Mutating an antibody against a SpoIIAA-like protein

The target is a SpoIIAA-like protein from Rufibacter radiotolerans: MTMQLVLPQVYFKSPNLVIRFDQERQFGTAMWKGHLSSTDLREGVLLCNHVVDTYSLTRWLGDNRQMKAFSPEDEQWIIETQLPLIIASPLRRMATLVSQDQAQVAAVEHMIERAEGLHHLALQDFHYEDAALQWLLQDF

The starting antibody Fv, numbered sequentially along each chain, is: VH: EVQLVESGGGLIQPGGSLRLSCAASGFTLSNQGMSWVRQAPGKGLEWVSVIQGSGKTDYADSVKGRFTISRDNSKNTLYLQMSSLRAEDTAVYYCARILPPPQLYWGQGTMVTVSS VL: DIQMTQSPFTLSASVGDRVTITCRASQSTFLLLNWYQQKPGKAPKLLIYAADELQSGVPSRFSGSESGTDFTLTISSLQPEDFATYYCQQYFGGTWTFGQGTKVEIK

In silico complex, binder last:
Amino acid sequence: MTMQLVLPQVYFKSPNLVIRFDQERQFGTAMWKGHLSSTDLREGVLLCNHVVDTYSLTRWLGDNRQMKAFSPEDEQWIIETQLPLIIASPLRRMATLVSQDQAQVAAVEHMIERAEGLHHLALQDFHYEDAALQWLLQDF
Amino acid sequence: EVQLVESGGGLIQPGGSLRLSCAASGFTLSNQGMSWVRQAPGKGLEWVSVIQGSGKTDYADSVKGRFTISRDNSKNTLYLQMSSLRAEDTAVYYCARILPPPQLYWGQGTMVTVSS
Amino acid sequence: DIQMTQSPFTLSASVGDRVTITCRASQSTFLLLNWYQQKPGKAPKLLIYAADELQSGVPSRFSGSESGTDFTLTISSLQPEDFATYYCQQYFGGTWTFGQGTKVEIK
């Protein structure tokens, strides 16, 4: 049985991205699907950062299981732009449910490597949602 | 019930300073996104400033460097410190809470008039 | 910054008319767009959030739609209480951008 988390508030939805959150649990999710243009990908990433800051979220689940690879140029933009935003945000734990696309998995691992040594932020990838949720919901 | 009550408006000369207050009740203001929006007489709505739940702040270009948004969580109160006031700052100033999903819950407004 | 261009500035209509108000955003299809109604001397009231979601307690004659950077508020059959000024409003990253407003007047 696959455990699925559906948070009560919708922040944004499109065919390729659904962002949900729970302000009381300080928990957000992004579910990505398919291939996104460079513009849609970058704006989606910024929307994820905006919901974290707007509602002071401390836990994040990125569900990349149905997401296709994006270009090396977009990967570099995410590392250079999103990572500093995540570091400066209230986030303490960020879990990624890994894509079946190996290039996408490698991009997430590059971001985890760049975050190594940060004092207040833990990033980790997972194959299964229940393992990710168990790790995310631990007390600080 | 949630209430937002603005105060501190009034008549001020150009170049002056004024601090607006927004007393919040029915919720705890800390970690809440809050915003100031203004409306000049007979004109449309203009966003002024935000303090996000994270504490990050941002400002409209027309007020950057002159206005400062802040909050005092012990008093459950949001502030807008305004300095170097100009005639074009004349407006009703609304305090607003950012709700989930993202929308504004508005206070009653306080009038600021900048005139010689 | 995202600019919102709202049209028309003024609209004259009769009770029972179908009314359409348009906002165009200067950027991006990932906009979070709300519609507000404001009556004289009152704070704005939310009608539509997330482009097409009707706020609780708002009559079903109000609806919103989006196509690319074009957003539309529709009142299917105008009622006497609907004569007001309407604002579109974009939210992106804690920044709120309002259209100039559309005043709906009795014909």

All structures and outcomes here are computed predictions, not laboratory measurements.

Q: Light-chain Phe92, in CDR-L3, rests against the target's Leu46 and Leu47. What happens with alanine in its place?

A: Predicted binding is improved, and this candidate becomes the template for further mutations. Ala92 only grazes the target's Glu43. Lost contacts hardly explain a gain, but the loop may settle more comfortably against this helix.

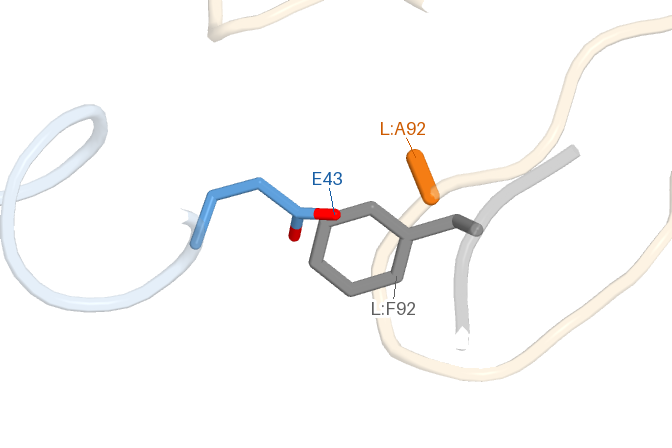
Light-chain Phe92 (gray, old binder laid onto the new pose) and its replacement alanine (orange) appear with the target's Glu43 (blue). These views use one predicted model apiece and draw its polar contacts as dashes; only those that persist from model to model count as bonds in the text.

Q: Light-chain Leu32 touches the target's Phe12 and Leu47, and the backbone of light-chain Gly93 now hydrogen-bonds to the target's Glu43. What about valine in place of Leu32 plus leucine in place of Gly93?

A: Predicted binding is sharply reduced, with no reliable pose, so the template stays. Valine may fall short of the hydrophobic patch, or leucine may sit badly in CDR-L3; the effects cannot be separated.

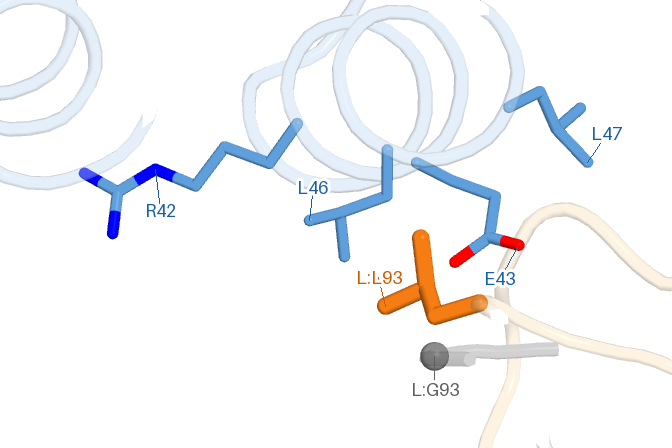
Leucine in place of light-chain Gly93 is overlaid on the earlier pose, with the target's Arg42, Glu43, Leu46 and Leu47.

Q: Heavy-chain Pro100, in CDR-H3, nestles against the target's Tyr11, Phe21 and Tyr55. How does phenylalanine fare there?

A: Predicted binding is greatly reduced, and no convincing complex forms. Aromatic neighbors might seem inviting, but proline's compact ring and constrained backbone probably suit this spot better.

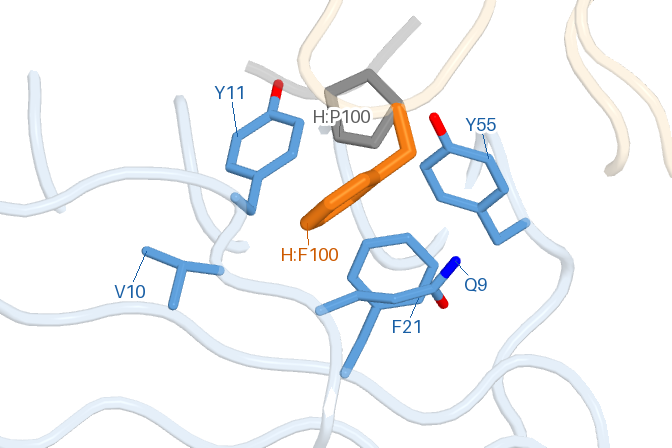
Phenylalanine replaces heavy-chain Pro100 near the target's Tyr11, Phe21 and Tyr55.

Q: Heavy-chain Ser54, in CDR-H2, hydrogen-bonds to the target's Asp53 through backbone and side chain, and touches its Pro90. What does tyrosine do here?

A: It leaves predicted binding much reduced and the pose uncertain. Tyrosine's hydroxyl lies far from the backbone, so it probably cannot reproduce serine's short-range bond.

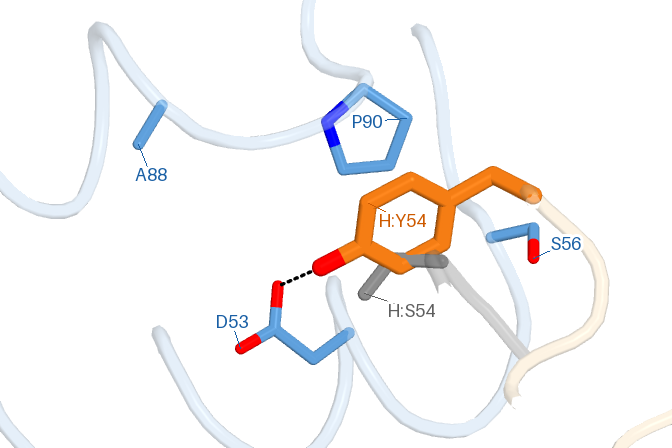
Tyrosine replaces heavy-chain Ser54 near the target's Asp53, Ala88 and Pro90.

Q: Light-chain Ala92 grazes the target's Glu43, and light-chain Gly93 bonds to it through the backbone. What about isoleucine in place of Ala92 with leucine in place of Gly93?

A: Predicted binding is steeply reduced, without a dependable pose. Both candidates carrying Leu93 have fared badly, which casts suspicion on it, but neither tests it alone.

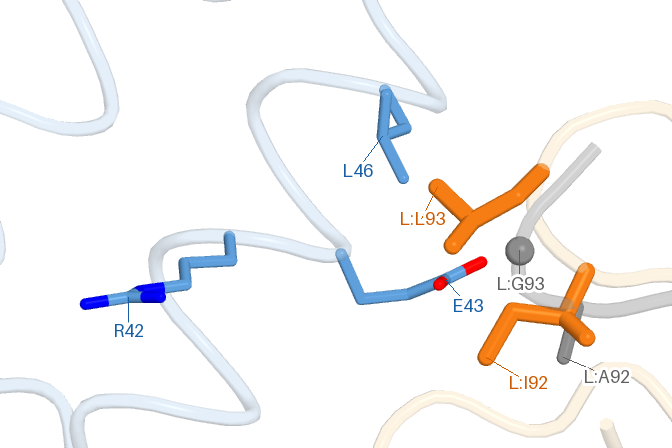
Isoleucine and leucine in place of light-chain Ala92 and Gly93 are overlaid on the earlier pose, with the target's Arg42, Glu43 and Leu46.

Q: Heavy-chain Gly33, in CDR-H1, shares a backbone hydrogen bond with the target's Thr54. What follows from glutamate in place of Gly33?

A: The complex can no longer be placed with confidence, and predicted binding is heavily reduced. Such a close backbone approach likely leaves little room for a side chain, particularly a charged one.

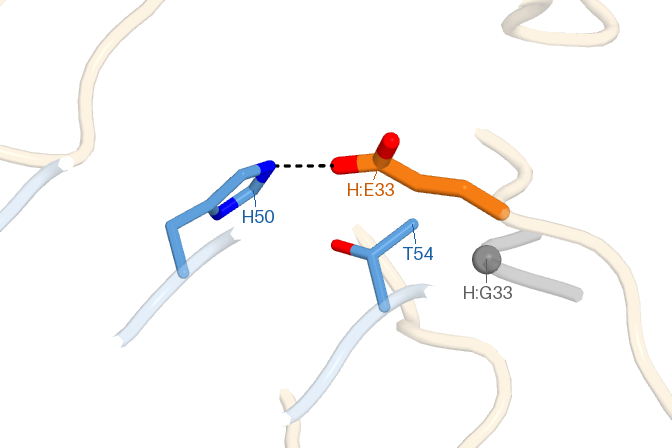
Glutamate replaces heavy-chain Gly33 near the target's His50 and Thr54.

Q: Heavy-chain Gly53, in CDR-H2, forms backbone hydrogen bonds with the target's Asp53 and Thr54. How does histidine in place of Gly53 perform?

A: Predicted binding is greatly reduced, and no trustworthy pose emerges. Glycine probably lets the loop hug the end of this target helix in a way that a ring disturbs.

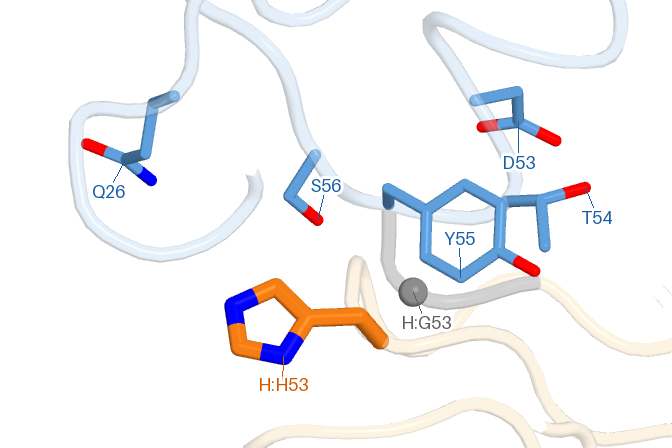
Histidine replaces heavy-chain Gly53 near the target's Asp53, Thr54, Tyr55 and Ser56.

Q: Heavy-chain Pro101, in CDR-H3, only brushes the target's Val10 and Tyr11. What happens with tyrosine in its place?

A: Predicted binding is improved, and this becomes the template. Tyr101 forms a backbone hydrogen bond with the target's Tyr11 and lies against its Phe12. Elsewhere, light-chain Leu31 reaches the target's Leu47, while heavy-chain Pro100 loses the target's Tyr55. Proline lacks a backbone NH, so replacing it may help the loop pair with the target's strand while adding aromatic contact.

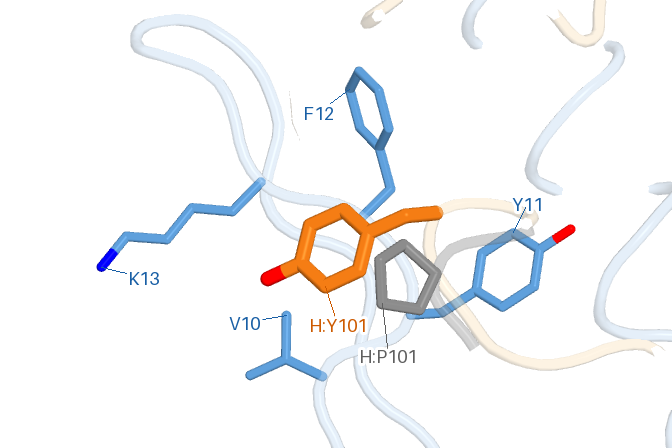
Tyrosine replaces heavy-chain Pro101 beside the target's Val10, Tyr11, Phe12 and Lys13.

Q: Heavy-chain Pro100 still touches the target's Tyr11 and Phe21. What about isoleucine in place of Pro100?

A: Predicted binding is sharply reduced. Ile100 touches the same two residues, and heavy-chain Lys56 even gains a salt bridge to the target's Asp53, so the contacts do not explain the loss. Proline's hold on the loop's shape may be what counts.

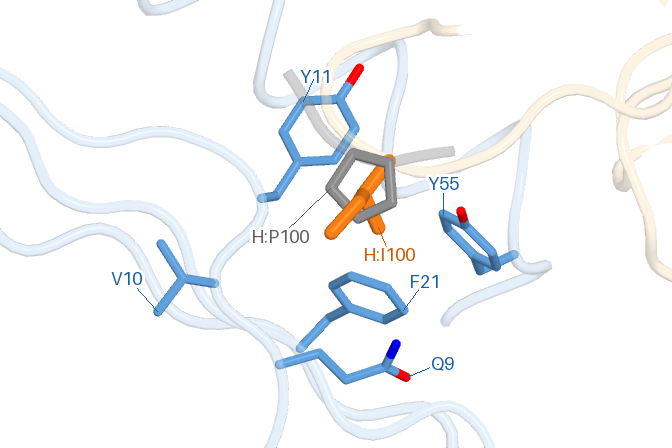
Isoleucine replaces heavy-chain Pro100 near the target's Tyr11, Phe21 and Tyr55.

Q: Light-chain Gly93 meets the target's Glu43 through a backbone hydrogen bond. What does phenylalanine in place of Gly93 do?

A: Predicted binding is essentially unchanged, so the template keeps glycine. Phe93 preserves the bond and leans on the same glutamate. A large side chain can evidently fit, so bulk here is an unlikely explanation for the earlier losses with leucine.

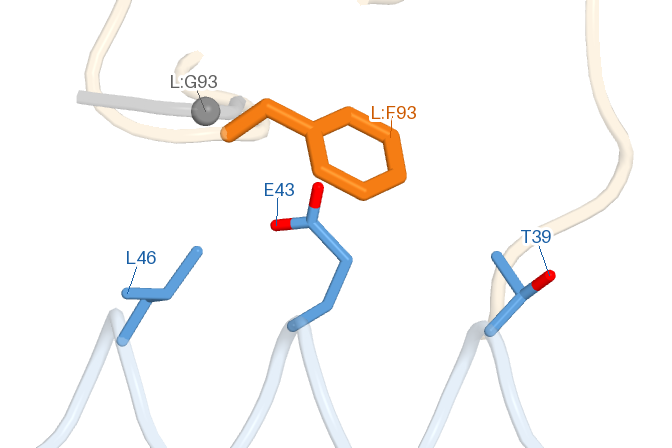
Phenylalanine replaces light-chain Gly93 near the target's Thr39, Glu43 and Leu46.

Q: Heavy-chain Gly53 pairs its backbone with the target's Asp53 and Thr54. How does tryptophan fare in its place?

A: Predicted binding is much reduced. Trp53 spreads across the target's Gln23, Gln26, Thr54, Tyr55 and Ser56, and heavy-chain Lys56 gains its salt bridge. However, the backbone bonds from heavy-chain positions 53 and 33 to the target's Thr54 vanish, as does heavy-chain Asn31's contact with the target's Ser56. The added surface apparently cannot make up for the close backbone fit.

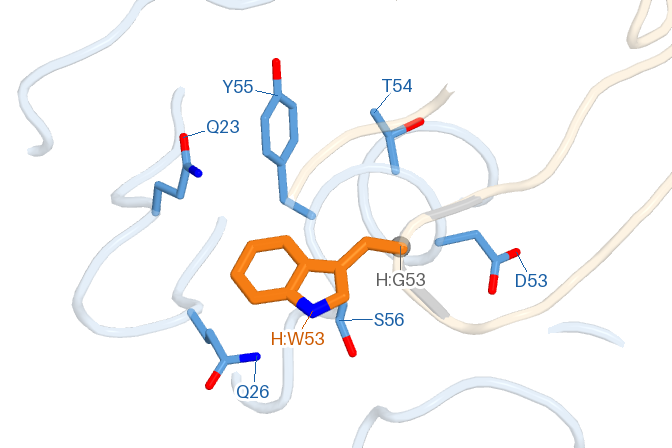
Tryptophan replaces heavy-chain Gly53 among the target's Gln23, Gln26, Asp53, Thr54, Tyr55 and Ser56.

Q: With heavy-chain Tyr101 now beside it, heavy-chain Pro100 contacts the target's Tyr11 and Phe21. What does phenylalanine in place of Pro100 do in this setting?

A: Once again predicted binding is greatly reduced, with no credible pose. The preference for proline seems to hold with either neighbor.

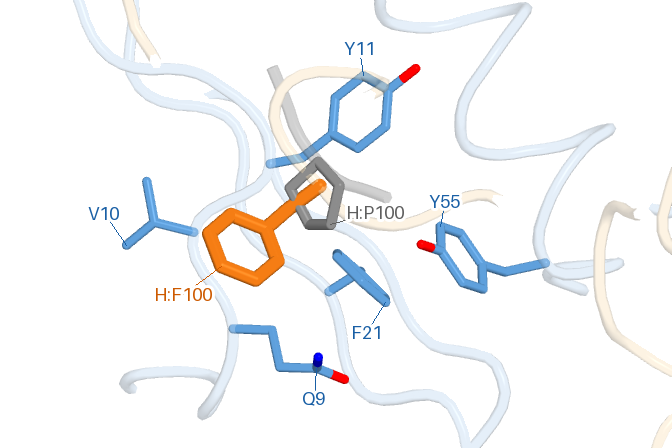
Phenylalanine stands in for heavy-chain Pro100 near the target's Val10, Tyr11 and Phe21.

Q: Light-chain Ala92 makes only glancing contact with the target's Glu43. What about tyrosine in place of Ala92?

A: The template stays, as predicted binding is about unchanged. Tyr92 rests on that glutamate, while heavy-chain Pro102 loses contact with the target's His50. The original phenylalanine lay against leucines instead, so a ring's placement may matter more than its size.

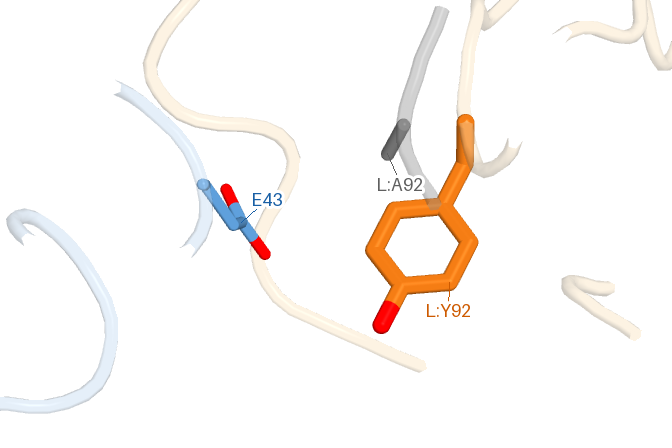
Tyrosine replaces light-chain Ala92 beside the target's Glu43.

Q: Heavy-chain Gln52 hydrogen-bonds to the target's His50 and Thr54 and lies against its Asp53 and Thr54. What happens with leucine in place of Gln52, together with tyrosine in place of light-chain Ala92, which skims the target's Glu43?

A: Predicted binding is improved, and both mutations enter the template. Leu52 keeps the packing without the hydrogen bonds, and Tyr92 rests on the target's Glu43. Heavy-chain Lys56 gains the salt bridge to the target's Asp53, while heavy-chain Ile98 and Pro102 lose the target's Thr54 and His50, respectively. Since Tyr92 alone made little difference, leucine probably drives the gain, perhaps by filling the space without burying a polar amide.

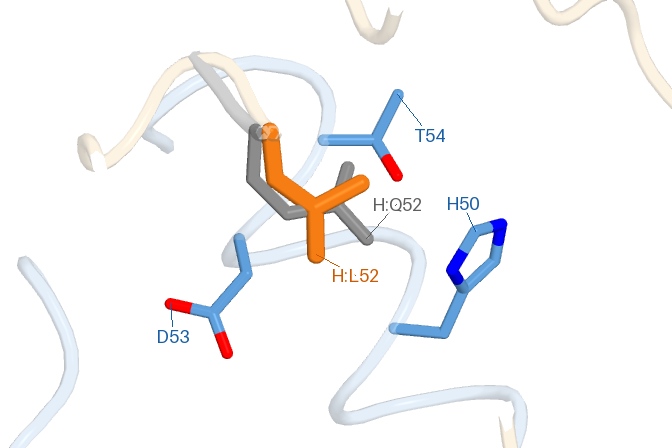
Leucine replaces heavy-chain Gln52 near the target's His50, Asp53 and Thr54.

Q: Heavy-chain Gly53 bonds to the backbone of the target's Asp53 and Thr54, and light-chain Tyr92 touches the target's Glu43. What about phenylalanine in place of each?

A: Predicted binding is severely reduced, and the pose is unreliable. Neither mutation is isolated, but the histidine and tryptophan results make the loss of Gly53 the likelier cause.

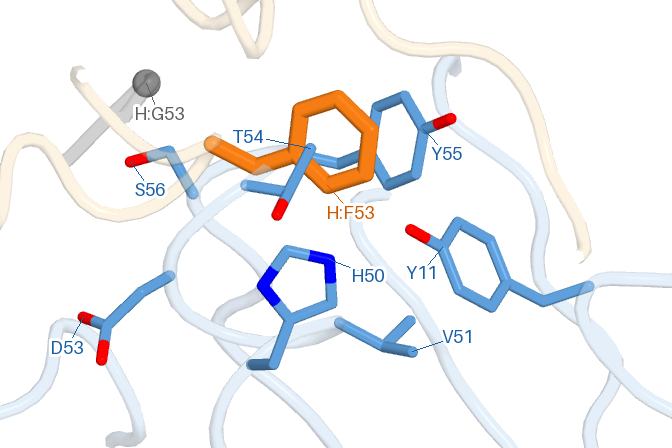
Phenylalanine in place of heavy-chain Gly53 is overlaid on the earlier pose, with the target's Asp53, Thr54, Tyr55 and Ser56.

Q: Heavy-chain Asn31 lightly touches the target's Gln23 and residues 54 to 56, while heavy-chain Pro102 sits against the target's Tyr11. What comes of glycine in place of Asn31 plus aspartate in place of Pro102?

A: Predicted binding is effectively unchanged, and neither is kept. Gly31's backbone bonds to the target's Gln23, and Asp102 hydrogen-bonds to the target's Tyr11 and His50. Smaller contacts shift too, including a new bond from heavy-chain Tyr101 to the backbone of the target's Lys13. The new polar bonds may only repay the cost of shedding water, or the two mutations may offset each other.

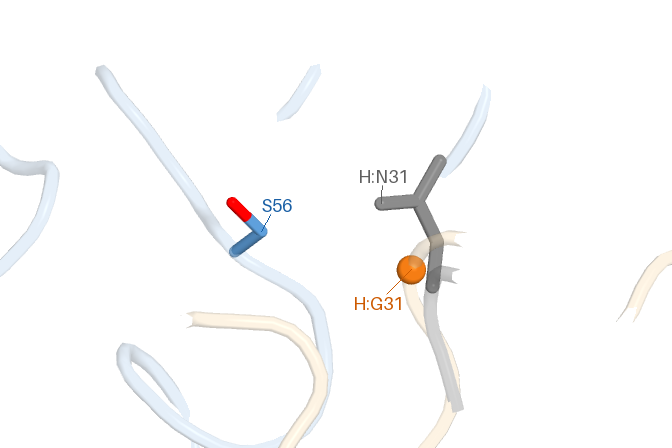
Glycine replaces heavy-chain Asn31 near the target's Ser56.

Q: Light-chain Ser28, in CDR-L1, has no lasting contact with the target. What does tyrosine in place of Ser28 do?

A: It leaves predicted binding roughly unchanged, and the template stands. Tyr28 reaches the target's Thr39 and hydrogen-bonds to its Asp40, while light-chain Phe30 picks up the target's Ser14. These contacts at the rim may be too exposed to add much.

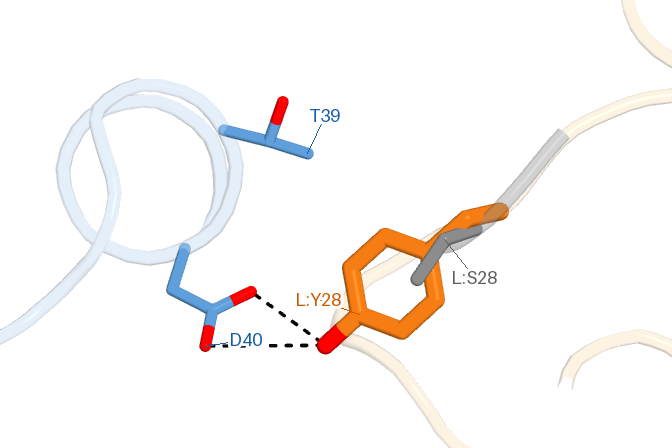
Tyrosine replaces light-chain Ser28 near the target's Thr39 and Asp40.

The best design has leucine in place of heavy-chain Gln52, tyrosine in place of heavy-chain Pro101 and tyrosine in place of light-chain Phe92. Its modelled interface is confident, and predicted binding is greatly improved over the start: VH: EVQLVESGGGLIQPGGSLRLSCAASGFTLSNQGMSWVRQAPGKGLEWVSVILGSGKTDYADSVKGRFTISRDNSKNTLYLQMSSLRAEDTAVYYCARILPYPQLYWGQGTMVTVSS VL: DIQMTQSPFTLSASVGDRVTITCRASQSTFLLLNWYQQKPGKAPKLLIYAADELQSGVPSRFSGSESGTDFTLTISSLQPEDFATYYCQQYYGGTWTFGQGTKVEIK

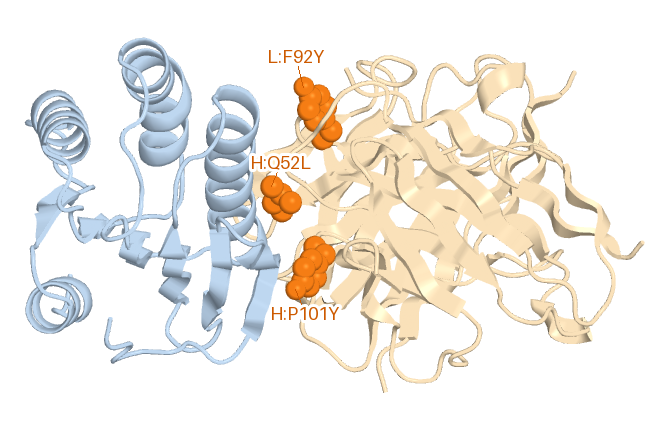
The final complex shows the target in pale blue, the binder in pale orange and the side chains that differ from the start as orange spheres.

So what does this target want? Around its Asp53 and Thr54, the predictions favor a close backbone fit: glycine at heavy-chain 33 and 53, a small hydrogen-bonding serine at 54, and nonpolar leucine at 52. Heavy-chain Lys56 adds a salt bridge, though that also appears in much poorer candidates.

Along the target's strand from Val10 to Phe12, they favor proline at heavy-chain 100 followed by tyrosine at 101, which offers both backbone pairing and an aromatic ring. Light-chain Phe30 and Leu31 cover the hydrophobic patch around the target's Phe12 and Leu47, and light-chain Tyr91 meets its Leu47 and His50, although none of these three was varied. Light-chain 92 is more forgiving, with alanine and tyrosine faring alike.

The predictions argue against large side chains at heavy-chain 33, 53 and 54, against replacing heavy-chain Pro100, and, less certainly, against leucine at light-chain 93. Extra contacts at the rim bring little predicted benefit, and those gained at the expense of backbone hydrogen bonds are best avoided.